# Stepwise mutation of a minibinder against an NADH dehydrogenase-like protein

The target, a metazoan NADH dehydrogenase-like protein: MAGALKKTTGLTGLAVAKQPHYVLGVLYNKILRAIRIMPEHARYRQATESLITEKLALVEKEKDIAKLEEKLGFQVEESILQAENELILARKFLQWKPWEPLQTPAPPDQWRWPM

The starting binder: SRHERLREKFRAIFEEFKDRARELGDRNVYFIIVAAQLRADLPFSLIGNRIKAGESSAKINKMLSRIERDHNKVFEEIERELREAEEAAAQ

A model of the two together, with the target as the first chain:
């Protein structure tokens, strides 16, 4: 039972997650909360809500880490990195608000994404 | 390698789509393309890490095929939207 956690991910710099279901659940819910602040017509919200809702359902359904990894297509530790990246992106979208019309005069970097 | 070729193919597609969205002045579509590009870029980096770690070619190819399949639908939808908007603007 203690052996349910793998000893290593086999990937440099990527430590084994101790509570992957909990961490993924928290991250996916944070992403959903962030995008649900956006208007319903925001295209980023529409696309991302569908994607994250599916991933959250997988985390809730698949208790076996190996089966969850198979369905996600990555190790859970890699999926955590992807979820963290998506949360950062969602928060930047809330800041930039691409669904809103630009004010006049246009900002000098209206097409630049601060990456 | 297939990894490098697919990553470059995606980069070229995303750059073309961004140029077209800018020409239309459609910020909402432009930033959906940016998000799709960033969402794709991390998995390519993670697959690169697996290649360095000696992951089998069969597993790497399976992962690359999944990324390609998942994104083909997104590319078709974005291209359709861009094409329709471009046709409307030309009238």

All structures and binding effects described here were computed, not measured.

## Step 1

Mutating binder Asn28 to Met and Leu46 to Met, both in helix 2, left predicted binding essentially unchanged. Met28 traded the target's Arg43 and Trp99 for Tyr44 and Pro98. Met46, hydrophobic like leucine, kept target Phe74, Glu78 and Gln82 and added Leu81. The starting design remained the running best.

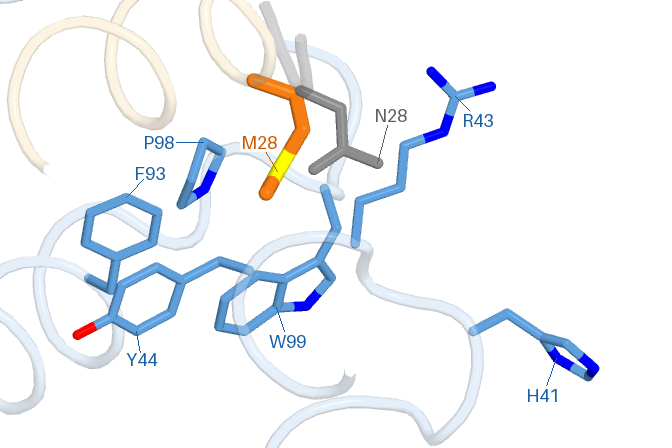
Asn28 to Met near target Arg43, Tyr44, Pro98 and Trp99, with the old side chain gray, the new orange and the target blue. Dashes in these pictures mark polar contacts in a single prediction; a bond that most other predictions lack is treated as absent in the text.

## Step 2

With binder Phe31 to Leu and Arg39 to Phe, the design ranked far worse, and no reliable complex emerged. Phe31 had nestled against target Phe93, Pro98 and Trp113. Arg39 had hydrogen-bonded to target Thr48 and formed a salt bridge with Glu86, which phenylalanine cannot do. Either loss could have been responsible.

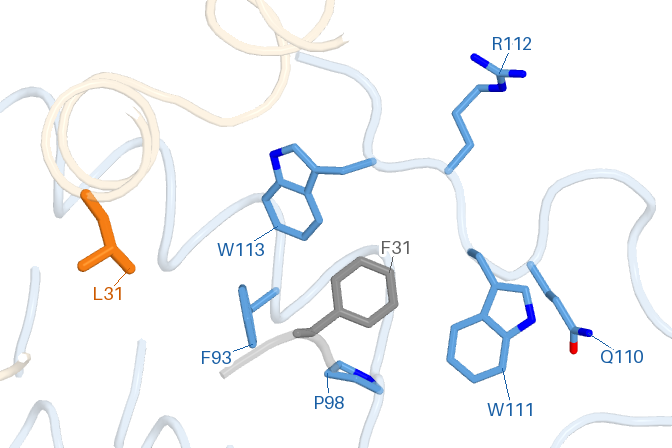
Phe31 to Leu, overlaid on the earlier pose, near target Phe93, Pro98 and Trp113.

## Step 3

Binder Asp26 to Val, Phe31 to Leu and Ile47 to Phe sharply reduced predicted binding, leaving the pose uncertain. Asp26, in a loop, had only grazed target Trp111, and Ile47 only Phe74. Leu31 was shared with step 2, suggesting a need for the aromatic ring, though neither step isolated it.

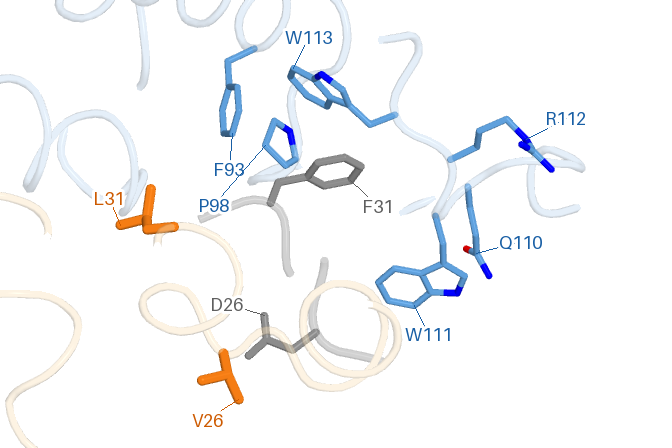
Phe31 to Leu and Asp26 to Val, overlaid on the earlier pose, near target Phe93, Trp111 and Trp113.

## Step 4

After binder Gly25 to Gln and Ile32 to Leu, the design ranked far better and became the running best. Gln25 brushed target Trp111 as glycine had, while Leu32 kept target Arg43 but lost Tyr44. These contacts did not explain the gain. Replacing glycine may have stiffened the loop, or leucine may have suited helix 2 better than β-branched isoleucine.

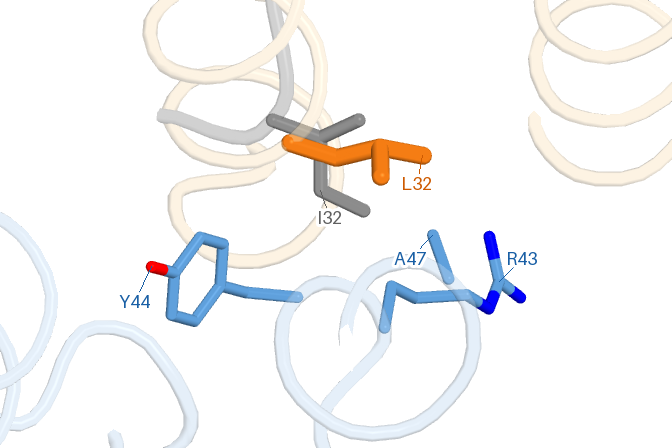
Ile32 to Leu beside target Arg43, Tyr44 and Ala47.

## Step 5

Predicted binding was greatly reduced by binder Arg22 to Asn and Leu42 to Ala. In helix 1, Arg22 had lain against target Trp111, which Asn22 scarcely reached. Leu42 had rested on target Gln82 and Asn85, whereas Ala42 made no lasting contact. Both replacements were probably too short.

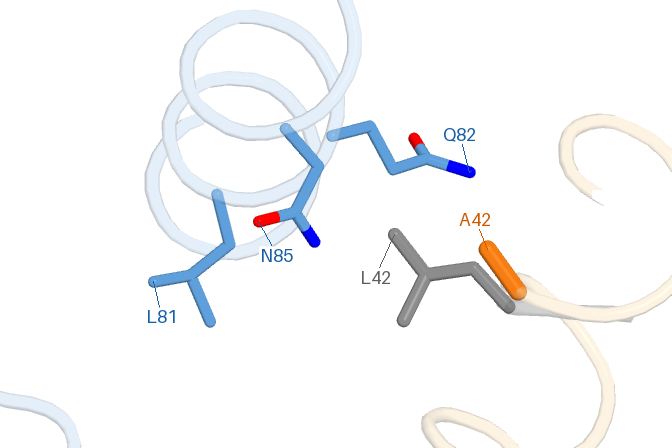
Leu42 to Ala near target Leu81, Gln82 and Asn85.

## Step 6

Binder Glu16 to Asp in helix 1 and Ser57 to Glu in helix 3 left the ranking about the same. Neither position engaged the target consistently, before or after, which probably explained the tolerance. Neither mutation was kept.

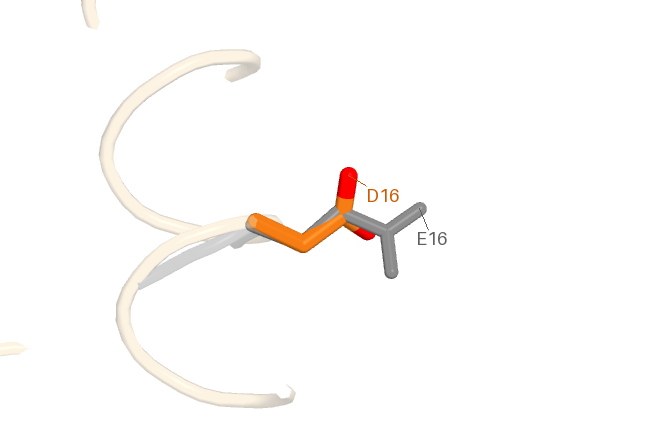
Glu16 to Asp, with no target residue close enough to draw.

## Step 7

The combination of binder Arg27 to Ile, Tyr30 to Met and Met63 to Asn ranked far worse, with no dependable pose. Arg27 and Tyr30 had both leaned on target Trp111, and had hydrogen-bonded to the backbone of Trp96 and Trp111, respectively. Met63, in helix 3, had covered target Phe74. The replacements likely cost both polar and hydrophobic contacts.

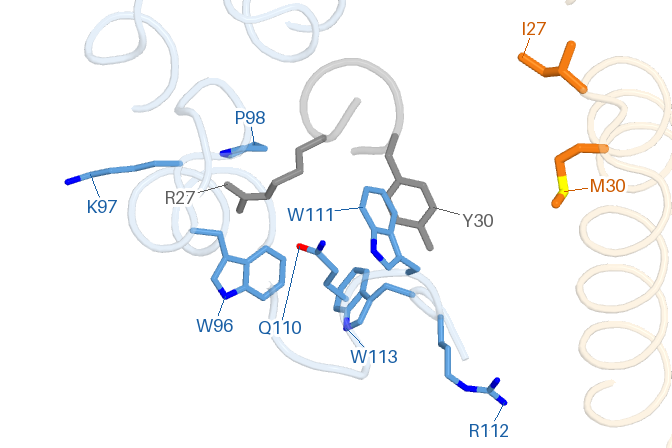
Arg27 to Ile and Tyr30 to Met, overlaid on the earlier pose, near target Trp96 and Trp111.

## Step 8

Changing binder Gln25 to Asn and Asn28 to Asp made little difference to predicted binding, and the running best stood. Asn25 touched the target only lightly. Asp28 lost a hydrogen bond to the backbone of target His41 but kept those to Arg43 and Pro98, plausibly because aspartate is shaped much like asparagine.

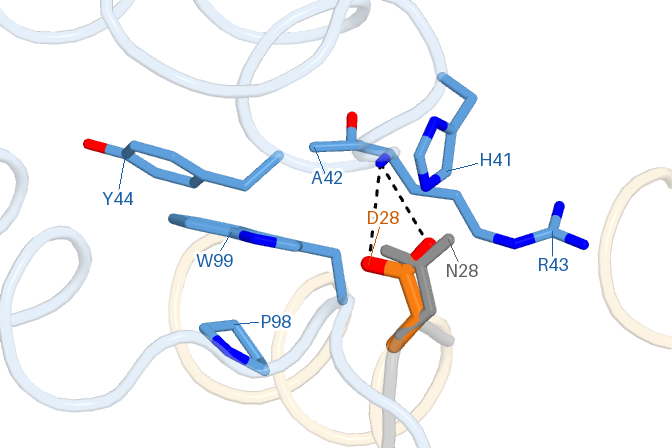
Asn28 to Asp among target His41, Arg43, Pro98 and Trp99.

## Step 9

Binder Leu32 to Ile and Ala53 to Gly greatly reduced predicted binding, and the complex could not be placed reliably. Leu32 had contacted target Arg43, while Ala53 had skimmed Gly10 and Leu11. The starting design had held a pose with Ile32, so helix-weakening Gly53 may have added to any cost of the reversion.

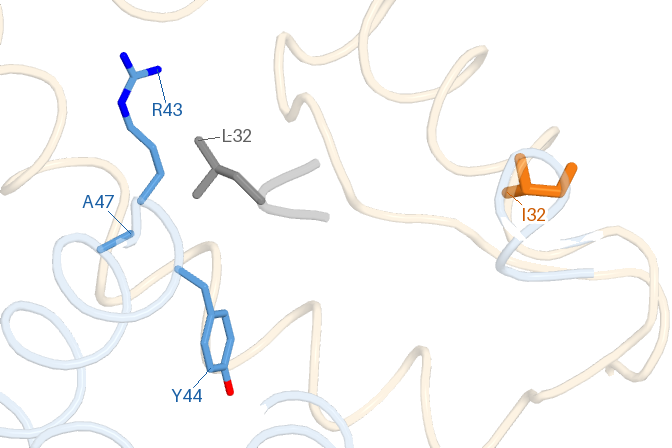
Leu32 to Ile, overlaid on the earlier pose, beside target Arg43, Tyr44 and Ala47.

## Step 10

Binder Arg11 to Gly, Arg50 to His and His71 to Val improved predicted binding, giving a new running best. Arg50 had formed a salt bridge with target Glu78. His50 instead hydrogen-bonded to that glutamate and fitted against it and Leu11. Binder positions 11 and 71 stayed off the interface, so the histidine ring was a plausible but unproven contributor.

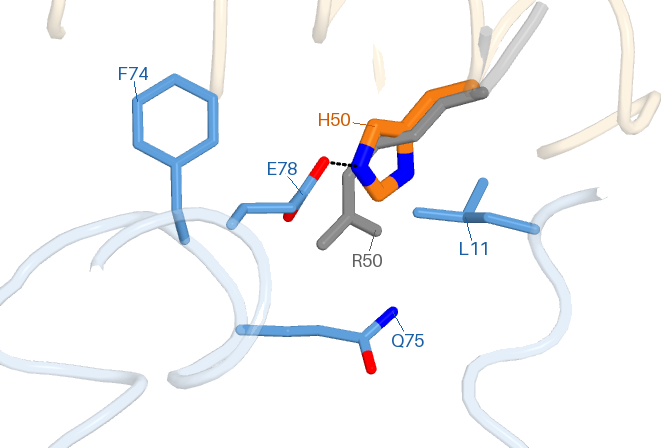
Arg50 to His near target Leu11 and Glu78.

## Step 11

The design with binder Leu32 to Ala, Ile67 to Leu and Glu87 to Ala ranked about level with the running best and was not kept. Ala32 still reached target Arg43, suggesting that bulk was unnecessary there. The other two positions, in helix 3, had no persistent target contact in either form.

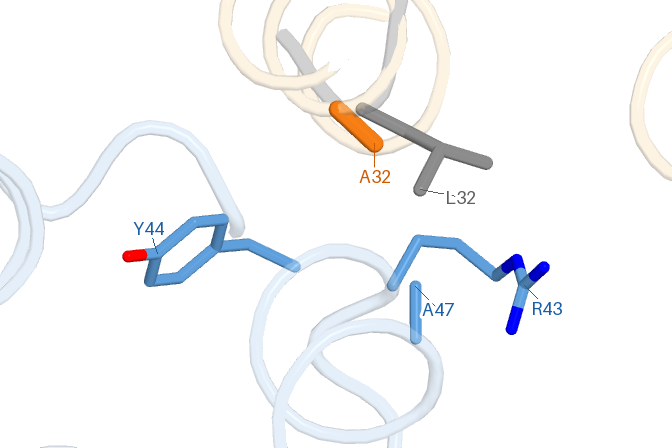
Leu32 to Ala beside target Arg43, Tyr44 and Ala47.

## Step 12

Introducing binder Arg22 to Glu, Leu46 to Phe and Ala53 to Phe made the design rank far worse and left its pose unresolved. Glutamate gave up the positive charge that had suited the ring of target Trp111. The phenylalanines may have crowded target Phe74, Glu78 and Gln82, where Leu46 had fitted, or Gly10 and Leu11, near Ala53.

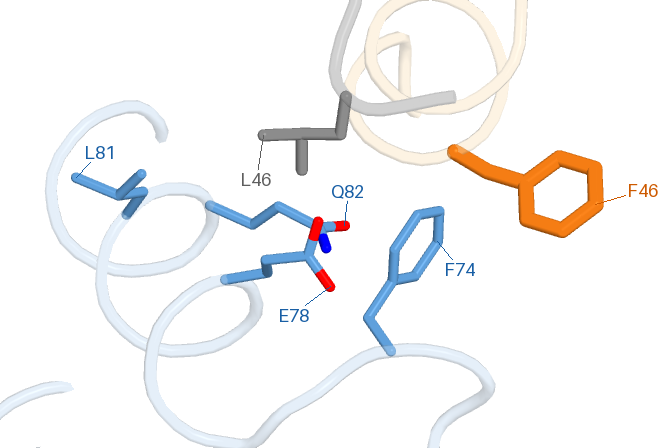
Leu46 to Phe, overlaid on the earlier pose, near target Phe74, Glu78 and Gln82.

## Step 13

Binder Phe31 to Ile and Leu32 to Phe strongly reduced predicted binding. The pose shifted, with Ile31 retaining target Phe93 and Trp96 but losing Pro98, Trp111 and Arg112. Phe32 lost target Arg43. Isoleucine may have underfilled one site while phenylalanine overfilled the next.

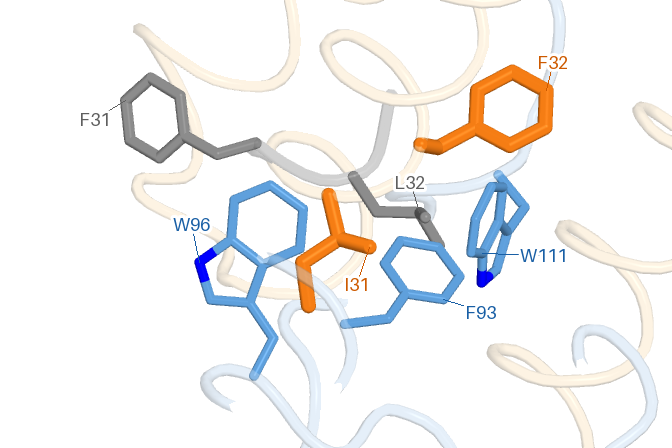
Phe31 to Ile and Leu32 to Phe, with the old binder overlaid on the new pose, near target Phe93, Trp96 and Trp111.

## Step 14

With binder Pro43 to Ala and Phe44 to Leu, the design ranked better and took over as the running best. Ala43 met target Phe74 as proline had, and position 44 remained outside the interface. The contacts offered no explanation, but removing a proline, which interrupts backbone hydrogen bonding, may have steadied helix 2.

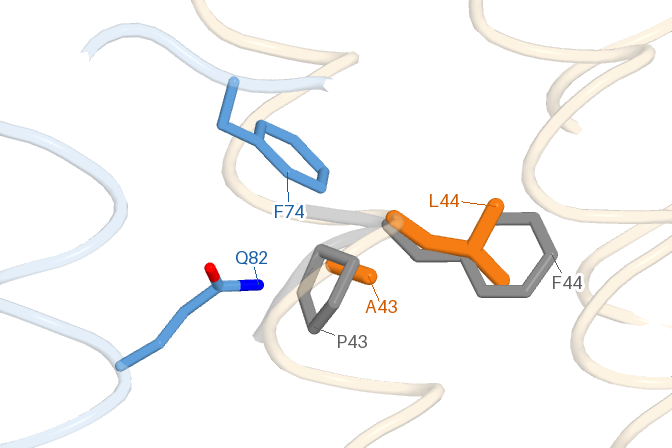
Pro43 to Ala and Phe44 to Leu near target Phe74 and Gln82.

## Step 15

Predicted binding was about unchanged by binder Ala43 to Leu, Met63 to Tyr and Glu81 to Val, so none was retained. Leu43 and Tyr63 both kept target Phe74, and Leu43 added Gln82. Val81 still touched target Arg43 but lost the salt bridge, and binder Glu84 formed one instead, perhaps compensating.

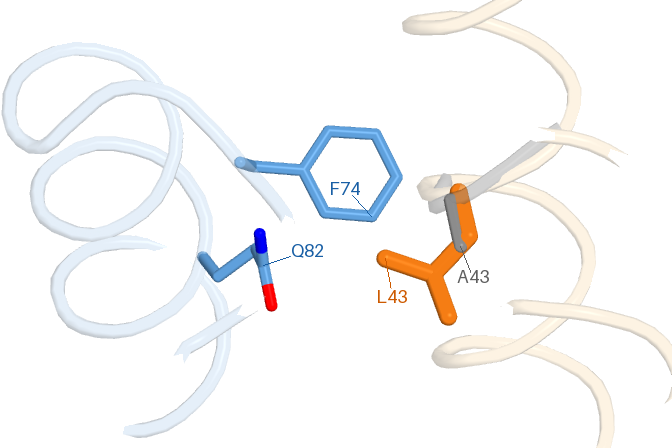
Ala43 to Leu near target Phe74 and Gln82.

## Step 16

Binder Arg22 to Leu, Val29 to Glu and Leu46 to Lys reduced predicted binding. The decline came although Glu29 gained a salt bridge with target Arg43 and Lys46 a hydrogen bond to Gln82. Leu22 still touched target Trp111, but without a charge. Losing that charge, or partly burying lysine beside target Phe74, may have outweighed the new bonds.

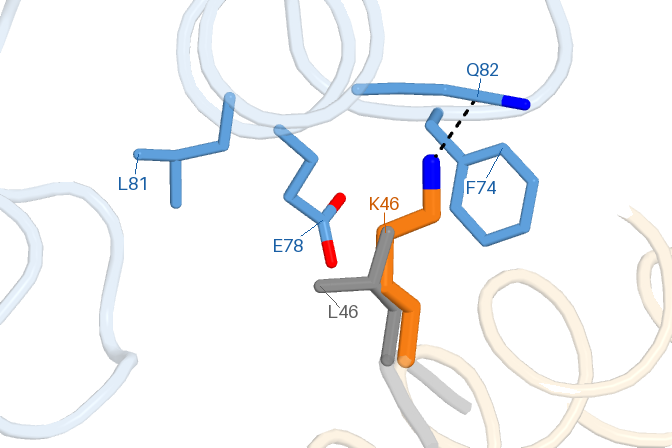
Leu46 to Lys among target Phe74, Glu78, Leu81 and Gln82.

## What the target wants

The overall best design came from step 14 and also carried the mutations of steps 4 and 10. It ranked far better than the start, with a confidently modelled interface.

Its sequence: SRHERLREKFGAIFEEFKDRARELQDRNVYFLIVAAQLRADLALSLIGNHIKAGESSAKINKMLSRIERDVNKVFEEIERELREAEEAAAQ

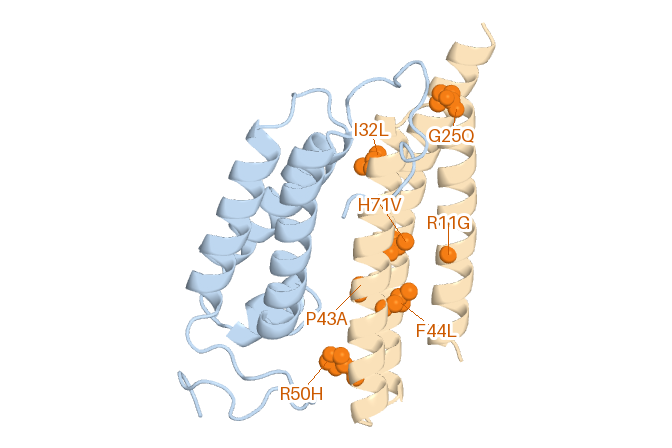
The final complex, with the target pale blue, the binder pale orange and the mutated side chains as orange spheres.

Binder helix 2 carried most of the interface. The predictions favored aromatic Phe31 against target Phe93, Trp96, Pro98 and Trp111, with binder Arg22, Arg27 and Tyr30 also gathered around Trp111. Further along, they favored binder Arg39 bonding to target Thr48 and Glu86, Leu42 against Gln82 and Asn85, Leu or Met at position 46 against Phe74, and His50 beside Leu11 and Glu78. Helix-friendly residues suited binder positions 32 and 43, where both Ala and Leu served.

The predictions disfavored designs that replaced binder Phe31 or Arg22, shortened Leu42, put Phe at 32, put Phe or Lys at 46, or put Gly or Phe at 53. Every step combined mutations, so each of these preferences remained an inference.